Designing a nanobody against a GAF domain-containing protein

The target is a GAF domain-containing protein from Actinomycetes: MTPNGARVRSGQQGQSGQGGETALDAVDWASIHHTIEEEVGVVLFTVLRFTQGGEVMERIYSSHADEYPVGGTKQVATQVSPDWVAACRDSGEPFLGATPADLDRIFDDASTIKALGCGSILNVPIPGPDGAPLATVNMCAPEGTYTPTAQERAVQIIDTGVESAKQQGASA

The starting nanobody, numbered sequentially along its chain: EVQLVESGGGQVETGGSLRLSCQASGSTSNIGIMAWFRQRPGKEREFVATIIKKGNYTTYGSSVKGRFTISRDNAKSTVYLQMNSLKPEDTAVYYCYAVRRGSVSWGQGTQVTVSS

A model of the two together, with the target as the first chain:
């Protein structure tokens, strides 16, 4: 028989799943970045997490700290295009800006990106425990780098690296 | 660190051909992306062609597709741009570009002048 009539089921959520920030902090972003460099190709590699209910993005990893420092923020409503938001924040789908004209339309910092010789950007959202995106991995390279095969490979590399961090922290 | 030196520029008549070369030196292992850009008079620098080491995949700007061919010789750490059917609009400084471990290197540029 049940020893007491009350079961406490609250509070376990708070101990095991505290914030996407903790899960993202366990990821070895440098390892993912360097694998992308070797197998896919990238110039600028950043990771931005969503904060403030998805209204703000904060950079948590950067290959180019002088231009794109960790801790820098972007306002989602004004600094990326609505179709980027629909894919990366709302749907959790990878998003490609395939040409310099696409970059000009989508990103307010397109001129900085183009000054690195980049003409395309691939954004890969990272799902949280409920499926809602917690972050994006953002990869900039010359036009033509991110073919469909390259996009699939990049997603696979990122998913593997994120999953590895979950297994290392599975005691929660 | 990668240093890039372009050669093969010069003057040519409309319809002519030139072959540009760019030799990489220094730390040339693991150059994953090589490309050519150009800057036409009064314009911003623009993409011409890219070659990606993995798969030797090539991509071309729309204004040069079908006329220009990018290739690389890994043994010589060299990228080439074969430019055929040249037009006056192709007059520009052509820049070599390489990416090694995310680090971008630019050449100094070589002038191509296409006379009518």
């Amino acid at each position: 028989m049940t020893p007491n009539g009350a079961r406490v089921r609250s509070g376990q959520q708070g101990q095991s799943g505290q914030g996407g920030e903790t899960a993202l902090d366990a990821v070895d972003w440098a390892s993912i970045h360097h694998t992308i460099e070797e197998e896919v190709g990238v110039v600028l590699f950043t990771v931005l997490r969503f904060t403030q209910g998805g209204e703000v993005m904060e950079r948590i990893y950067s290959s180019h700290a002088d231009e794109y420092p960790v801790g820098g923020t972007k306002q989602v409503a004004t600094q990326v295009s609505p179709d980027w938001v629909a894919a990366c924040r709302d749907s959790g789908e990878p998003f490609l800006g395939a040409t310099p004209a696409d970059l000009d339309r989508i990103f307010d910092d397109a001129s900085t990106i183009k000054a690195l010789g980049c003409g395309s950007i691939l954004n890969v959202p990272i799902p949280g425990p409920d499926g809602a995106p917690l972050a994006t991995v953002n990869m900039c390279a010359p036009e033509g780098t991110y073919t469909p095969t390259a996009q699939e490979r990049a997603v696979q590399i990122i998913d593997t690296g994120v999953e590895s961090a979950k297994q290392q922290g599975a005691s929660a | 660190e990668v240093q890039l030196v372009e050669s093969g520029g010069g003057q040519v008549e409309t319809g002519g051909s030139l072959r540009l070369s760019c030799q990489a030196s220094g730390s040339t292992s693991n150059i994953g992306i090589m490309a050519w850009f150009r800057q036409r008079p009064g314009k911003e620098r623009e993409f011409v062609a890219t070659i990606i080491k993995k798969g030797n995949y090539t991509t071309y700007g729309s204004s040069v597709k079908g006329r220009f061919t990018i290739s690389r010789d890994n043994a010589k750490s060299t990228v080439y741009l074969q430019m055929n059917s040249l037009k006056p609009e192709d007059t520009a400084v052509y820049y070599c570009y390489a990416v090694r471990r995310g680090s971008v290197s630019w050449g100094q540029g070589t002038q191509v002048t296409v006379s009518s």

Every structure and binding outcome here comes from computation, and nothing has been measured.

1. K53R is predicted to leave binding about the same. Neither lysine nor arginine at this CDR2 position makes a lasting contact, so the positive charge has no steady partner either way. The neighbouring Ile52 loses its packing against target Thr145, at no apparent cost. The starting design remains the baseline.

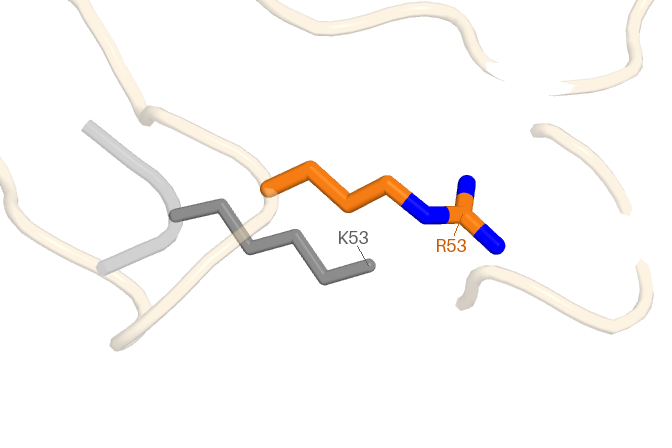
K53R, with no target residue near enough to draw; close-ups show old side chains in gray, new ones in orange and target residues in blue. Dashes in these pictures mark polar contacts in a single prediction; the description keeps to bonds found in a majority of the models.

2. I33L/I52Y is predicted to weaken binding greatly. In the baseline, CDR1's Ile33 rests against target Gly41 and Pro142, and CDR2's Ile52 against target Thr145. The variant cannot be placed reliably on the target. Leucine moves a branch point and tyrosine adds a large ring, so either might spoil the fit. Both are dropped.

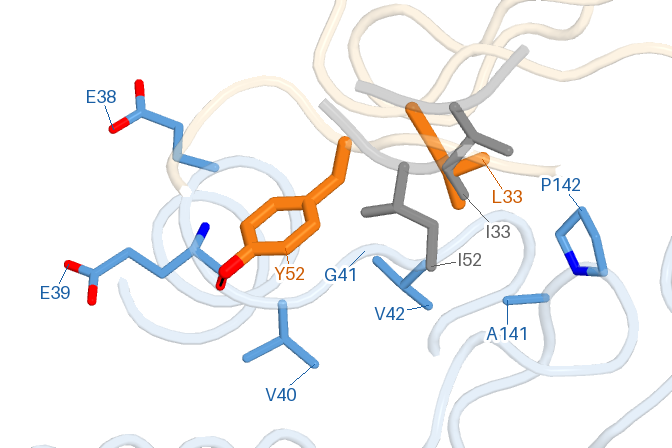
I33L/I52Y beside target residues including Gly41, Val42 and Pro142.

3. Y57S/G102F is expected to hurt badly. Tyr57 in CDR2 had packed against target Thr147, while the backbone of Gly102 in CDR3 hydrogen-bonded to target Glu37. No dependable pose emerges. Serine may give up useful packing, or phenylalanine may crowd a spot where glycine needed little room. The baseline stands.

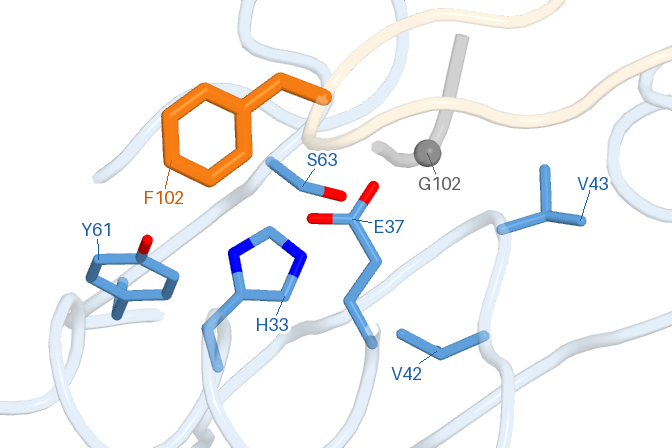
G102F near target His33, Glu37 and Val43.

4. With G55N/G102S, the nanobody is predicted to bind far more tightly. Position 55 in CDR2 has no steady contact before or after. Ser102 keeps the backbone bond to target Glu37, adds hydrogen bonds to target His33, Glu37 and the Val43 backbone, and packs against Val43. A small hydroxyl side chain seems well suited to this polar spot between a target helix and strand, although the gain belongs to the pair. This becomes the baseline.

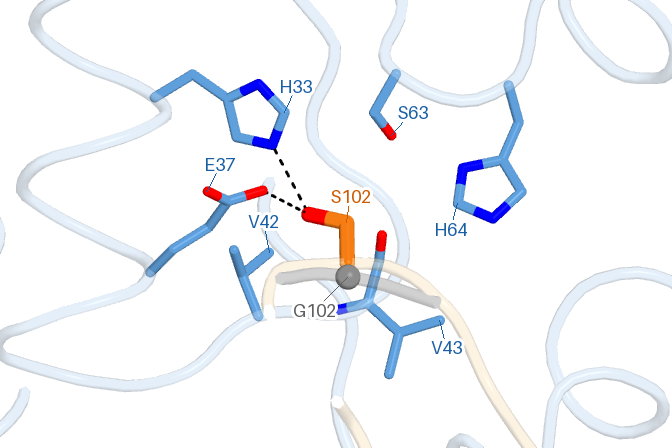
G102S among target His33, Glu37, Val43 and His64.

5. The predicted effect of I33P/S102D is strongly negative. No reliable pose remains to show what becomes of Ile33's packing or Ser102's hydrogen bonds. Proline restricts the CDR1 backbone, and aspartate would put a negative charge beside target Glu37. Either could be responsible, and neither is kept.

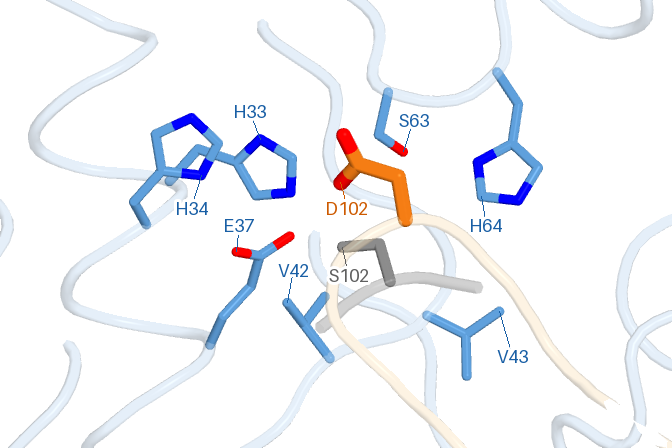
S102D, laid onto the baseline pose, near target His33, Glu37 and Val43.

6. Y97F/S102A is predicted to destabilize the complex severely. Tyr97, at the base of CDR3, had hydrogen-bonded to the backbone of target Leu116 and packed against target Gly117 and Pro142. Each mutation removes a hydroxyl group, and the variant has no trustworthy pose. Lost hydrogen bonds are a plausible cause, but their separate costs are unknown. The baseline is unchanged.

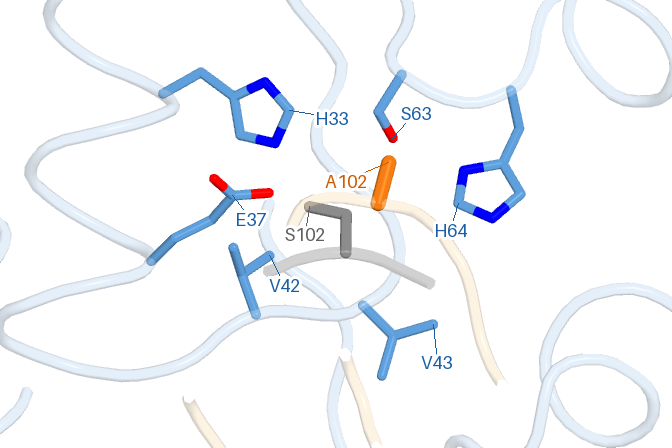
S102A with target His33, Glu37 and Val43.

7. I33L/K54R is predicted to bind more weakly. Leu33 keeps the contact with target Pro142 but loses Gly41. In CDR2, Lys54 only grazed target Glu39, whereas Arg54 lies against both Glu38 and Glu39. Elsewhere, the binder's Phe37 and Thr50 gain packing on Pro142, and Ser102 gains a backbone bond to target His64 but stops packing on Val43. The lost Gly41 and Val43 contacts may matter more than the additions. Both mutations are discarded.

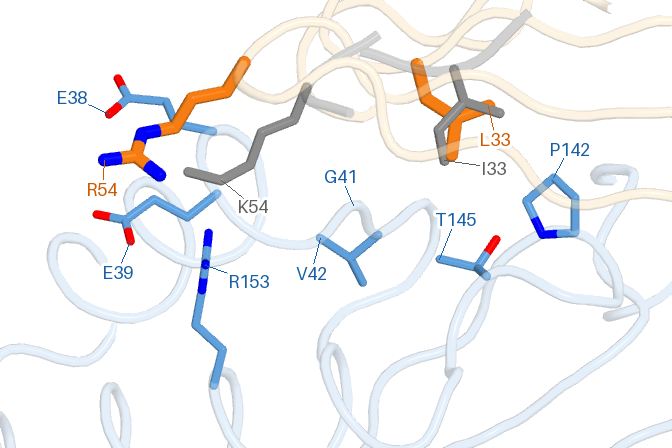
I33L/K54R alongside target Glu38, Glu39, Gly41 and Pro142.

8. T50F/S102D is expected to hurt a great deal. Thr50 in CDR2 only brushes target Pro142 and Glu143, which need not mean there is room for an aromatic ring. Aspartate again replaces the serine that bonds to target His33 and Glu37. With no reliable pose, crowding and charge repulsion both remain possible, and the baseline stays.

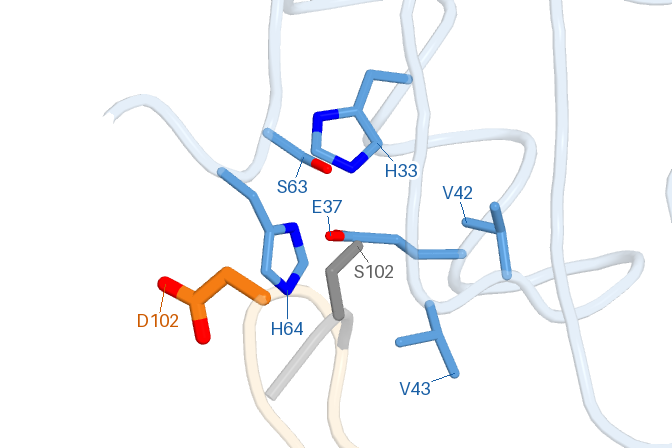
S102D, superimposed on the baseline pose, beside target His33, Glu37 and His64.

9. For T50I/S102T, the predicted effect is strongly negative. Isoleucine makes the lightly touching position 50 larger and nonpolar. Threonine keeps the hydroxyl at 102 but adds a methyl group where serine fitted against target Val43. The variant finds no convincing placement, and neither mutation is carried forward.

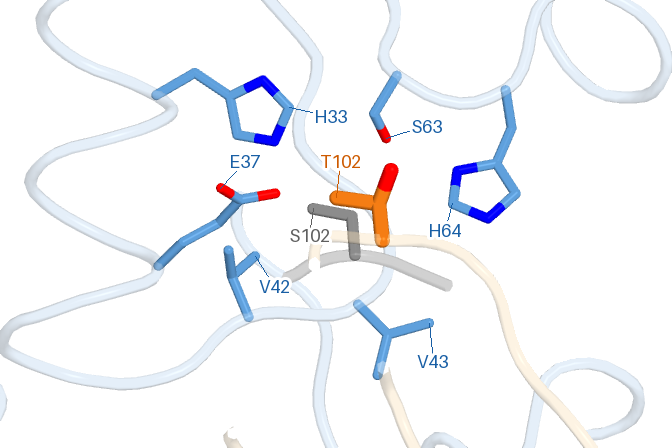
S102T next to target His33, Glu37 and Val43.

10. V99I/R101Q is predicted to weaken binding sharply. In the baseline's CDR3, Val99 packs on target Val43 and Arg101 lies against target Glu37. Isoleucine could overfill the first contact, while glutamine removes a positive charge near an acidic residue. The modelled pose is too uncertain to tell which matters, and both are dropped.

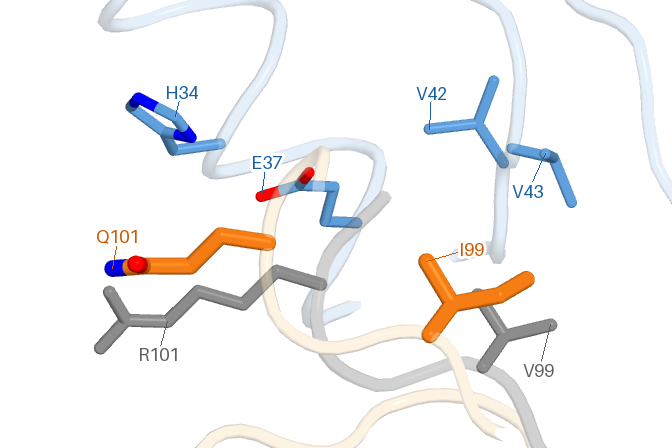
V99I/R101Q near target Glu37, Val42 and Val43.

11. I33Q/T59V is predicted to bind much more weakly. Glutamine brings a polar amide to where Ile33 covered target Gly41 and Pro142. Valine removes the hydroxyl of CDR2's Thr59, which packed against target Gly144. No reliable pose results. Every variant so far that replaces Ile33 has lost ground, though each carried a second mutation. The baseline holds.

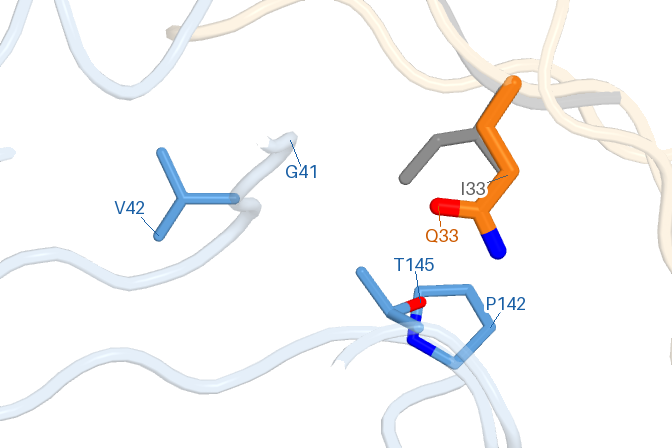
I33Q, laid onto the baseline pose, beside target Gly41 and Pro142.

12. V104P is predicted to stabilize the complex. This CDR3 position packs against target Val43 both before and after, so the contacts do not explain the gain. Proline may hold the loop in a suitable shape while still offering a nonpolar surface. Pro104 joins the baseline.

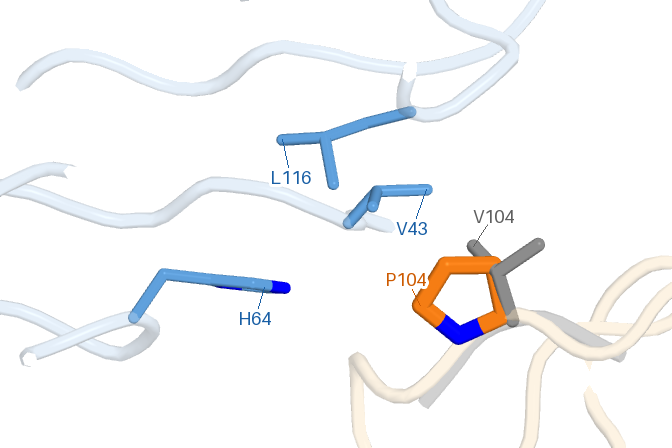
V104P with target Val43, His64 and Leu116.

13. S102T on its own is predicted to destabilize the complex greatly. In this baseline, Ser102 hydrogen-bonds to target His33, Glu37 and the Val42 backbone, uses its own backbone to bond to Glu37 and His64, and packs on Val43. Threonine leaves no dependable pose. Since the hydroxyl survives, the added methyl probably crowds the site or disturbs the loop. This mutation could have sufficed for the loss in round 9. Serine stays.

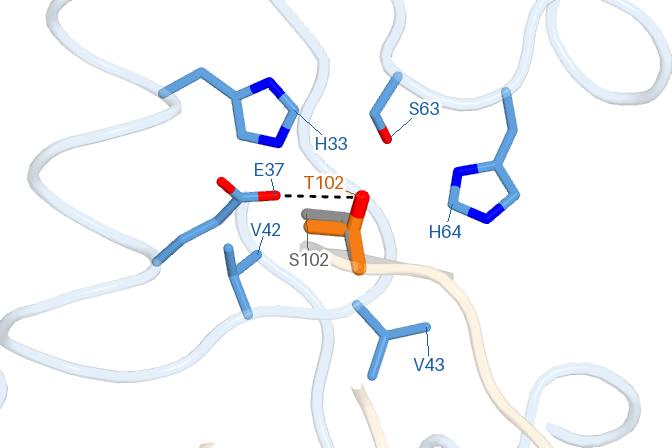
S102T amid target His33, Glu37, Val42 and His64.

14. K54A/Y57L is predicted to strengthen binding. Lys54, which in this baseline forms a salt bridge with target Glu39, gives way to an alanine that simply packs against it. Leu57 takes over tyrosine's contact with target Thr147. The salt bridge thus appears dispensable, perhaps because holding a flexible lysine in place and stripping its water offset the attraction. The contacts do not show which mutation helps, and both enter the baseline.

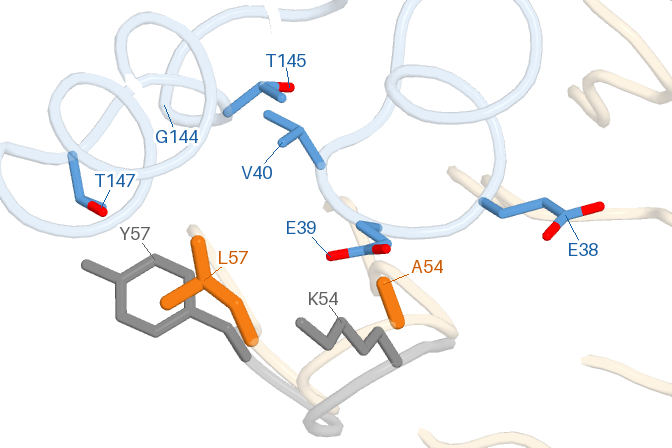
K54A/Y57L near target Glu39, Thr145 and Thr147.

15. S102D alone is expected to hurt severely. Serine had bonded to target His33, Glu37, His64 and the Val43 backbone, whereas the aspartate variant cannot be placed with confidence. Aspartate is larger, lacks the hydroxyl donor and would likely repel Glu37. It could by itself account for rounds 5 and 8, leaving I33P and T50F unjudged. The baseline is retained.

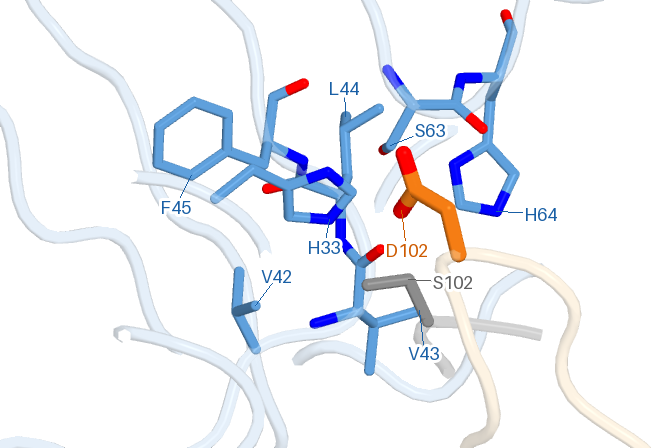
S102D, overlaid on the baseline pose, with target His33, Val43 and His64.

The best design overall carries K54A/G55N/Y57L/G102S/V104P and is predicted to bind far more tightly than the start, with a confidently modelled interface: EVQLVESGGGQVETGGSLRLSCQASGSTSNIGIMAWFRQRPGKEREFVATIIKANNLTTYGSSVKGRFTISRDNAKSTVYLQMNSLKPEDTAVYYCYAVRRSSPSWGQGTQVTVSS

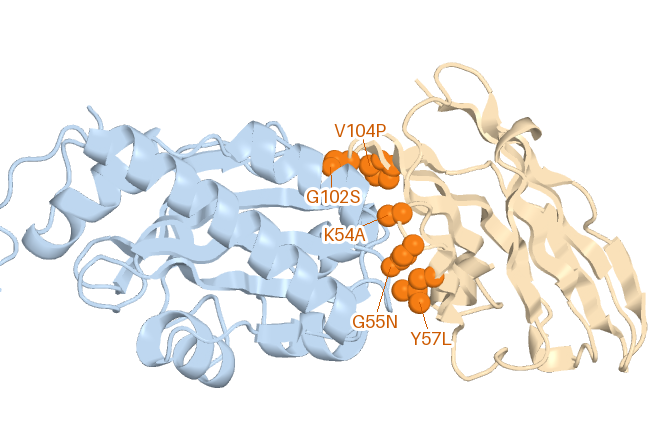
The final complex, with the target in pale blue, the binder in pale orange and side chains that differ from the start as orange spheres.

The predictions favor a small hydrogen-bonding side chain at binder position 102, specifically serine, facing target His33, Glu37, Val43 and His64. Around it, they favor compact nonpolar residues, Val99 and Pro104, against target Val43. The binder's Tyr97 bonds to the target's Leu116 backbone and joins framework Phe37 and Trp106 over target Gly117, while Ile33 covers target Gly41 and Pro142. Modest side chains suffice in CDR2, with Ala54, Leu57 and Thr59 meeting target Glu39, Thr147 and Gly144, and framework Phe47 packs on target Glu143.

The clearest things to avoid are threonine and aspartate at 102. Replacing Ile33, Tyr97, Val99 or Arg101, or enlarging positions 50 and 52, also looks risky, though that evidence comes only from paired mutations. A positive charge at 54 is not predicted to be necessary, despite the nearby target glutamates.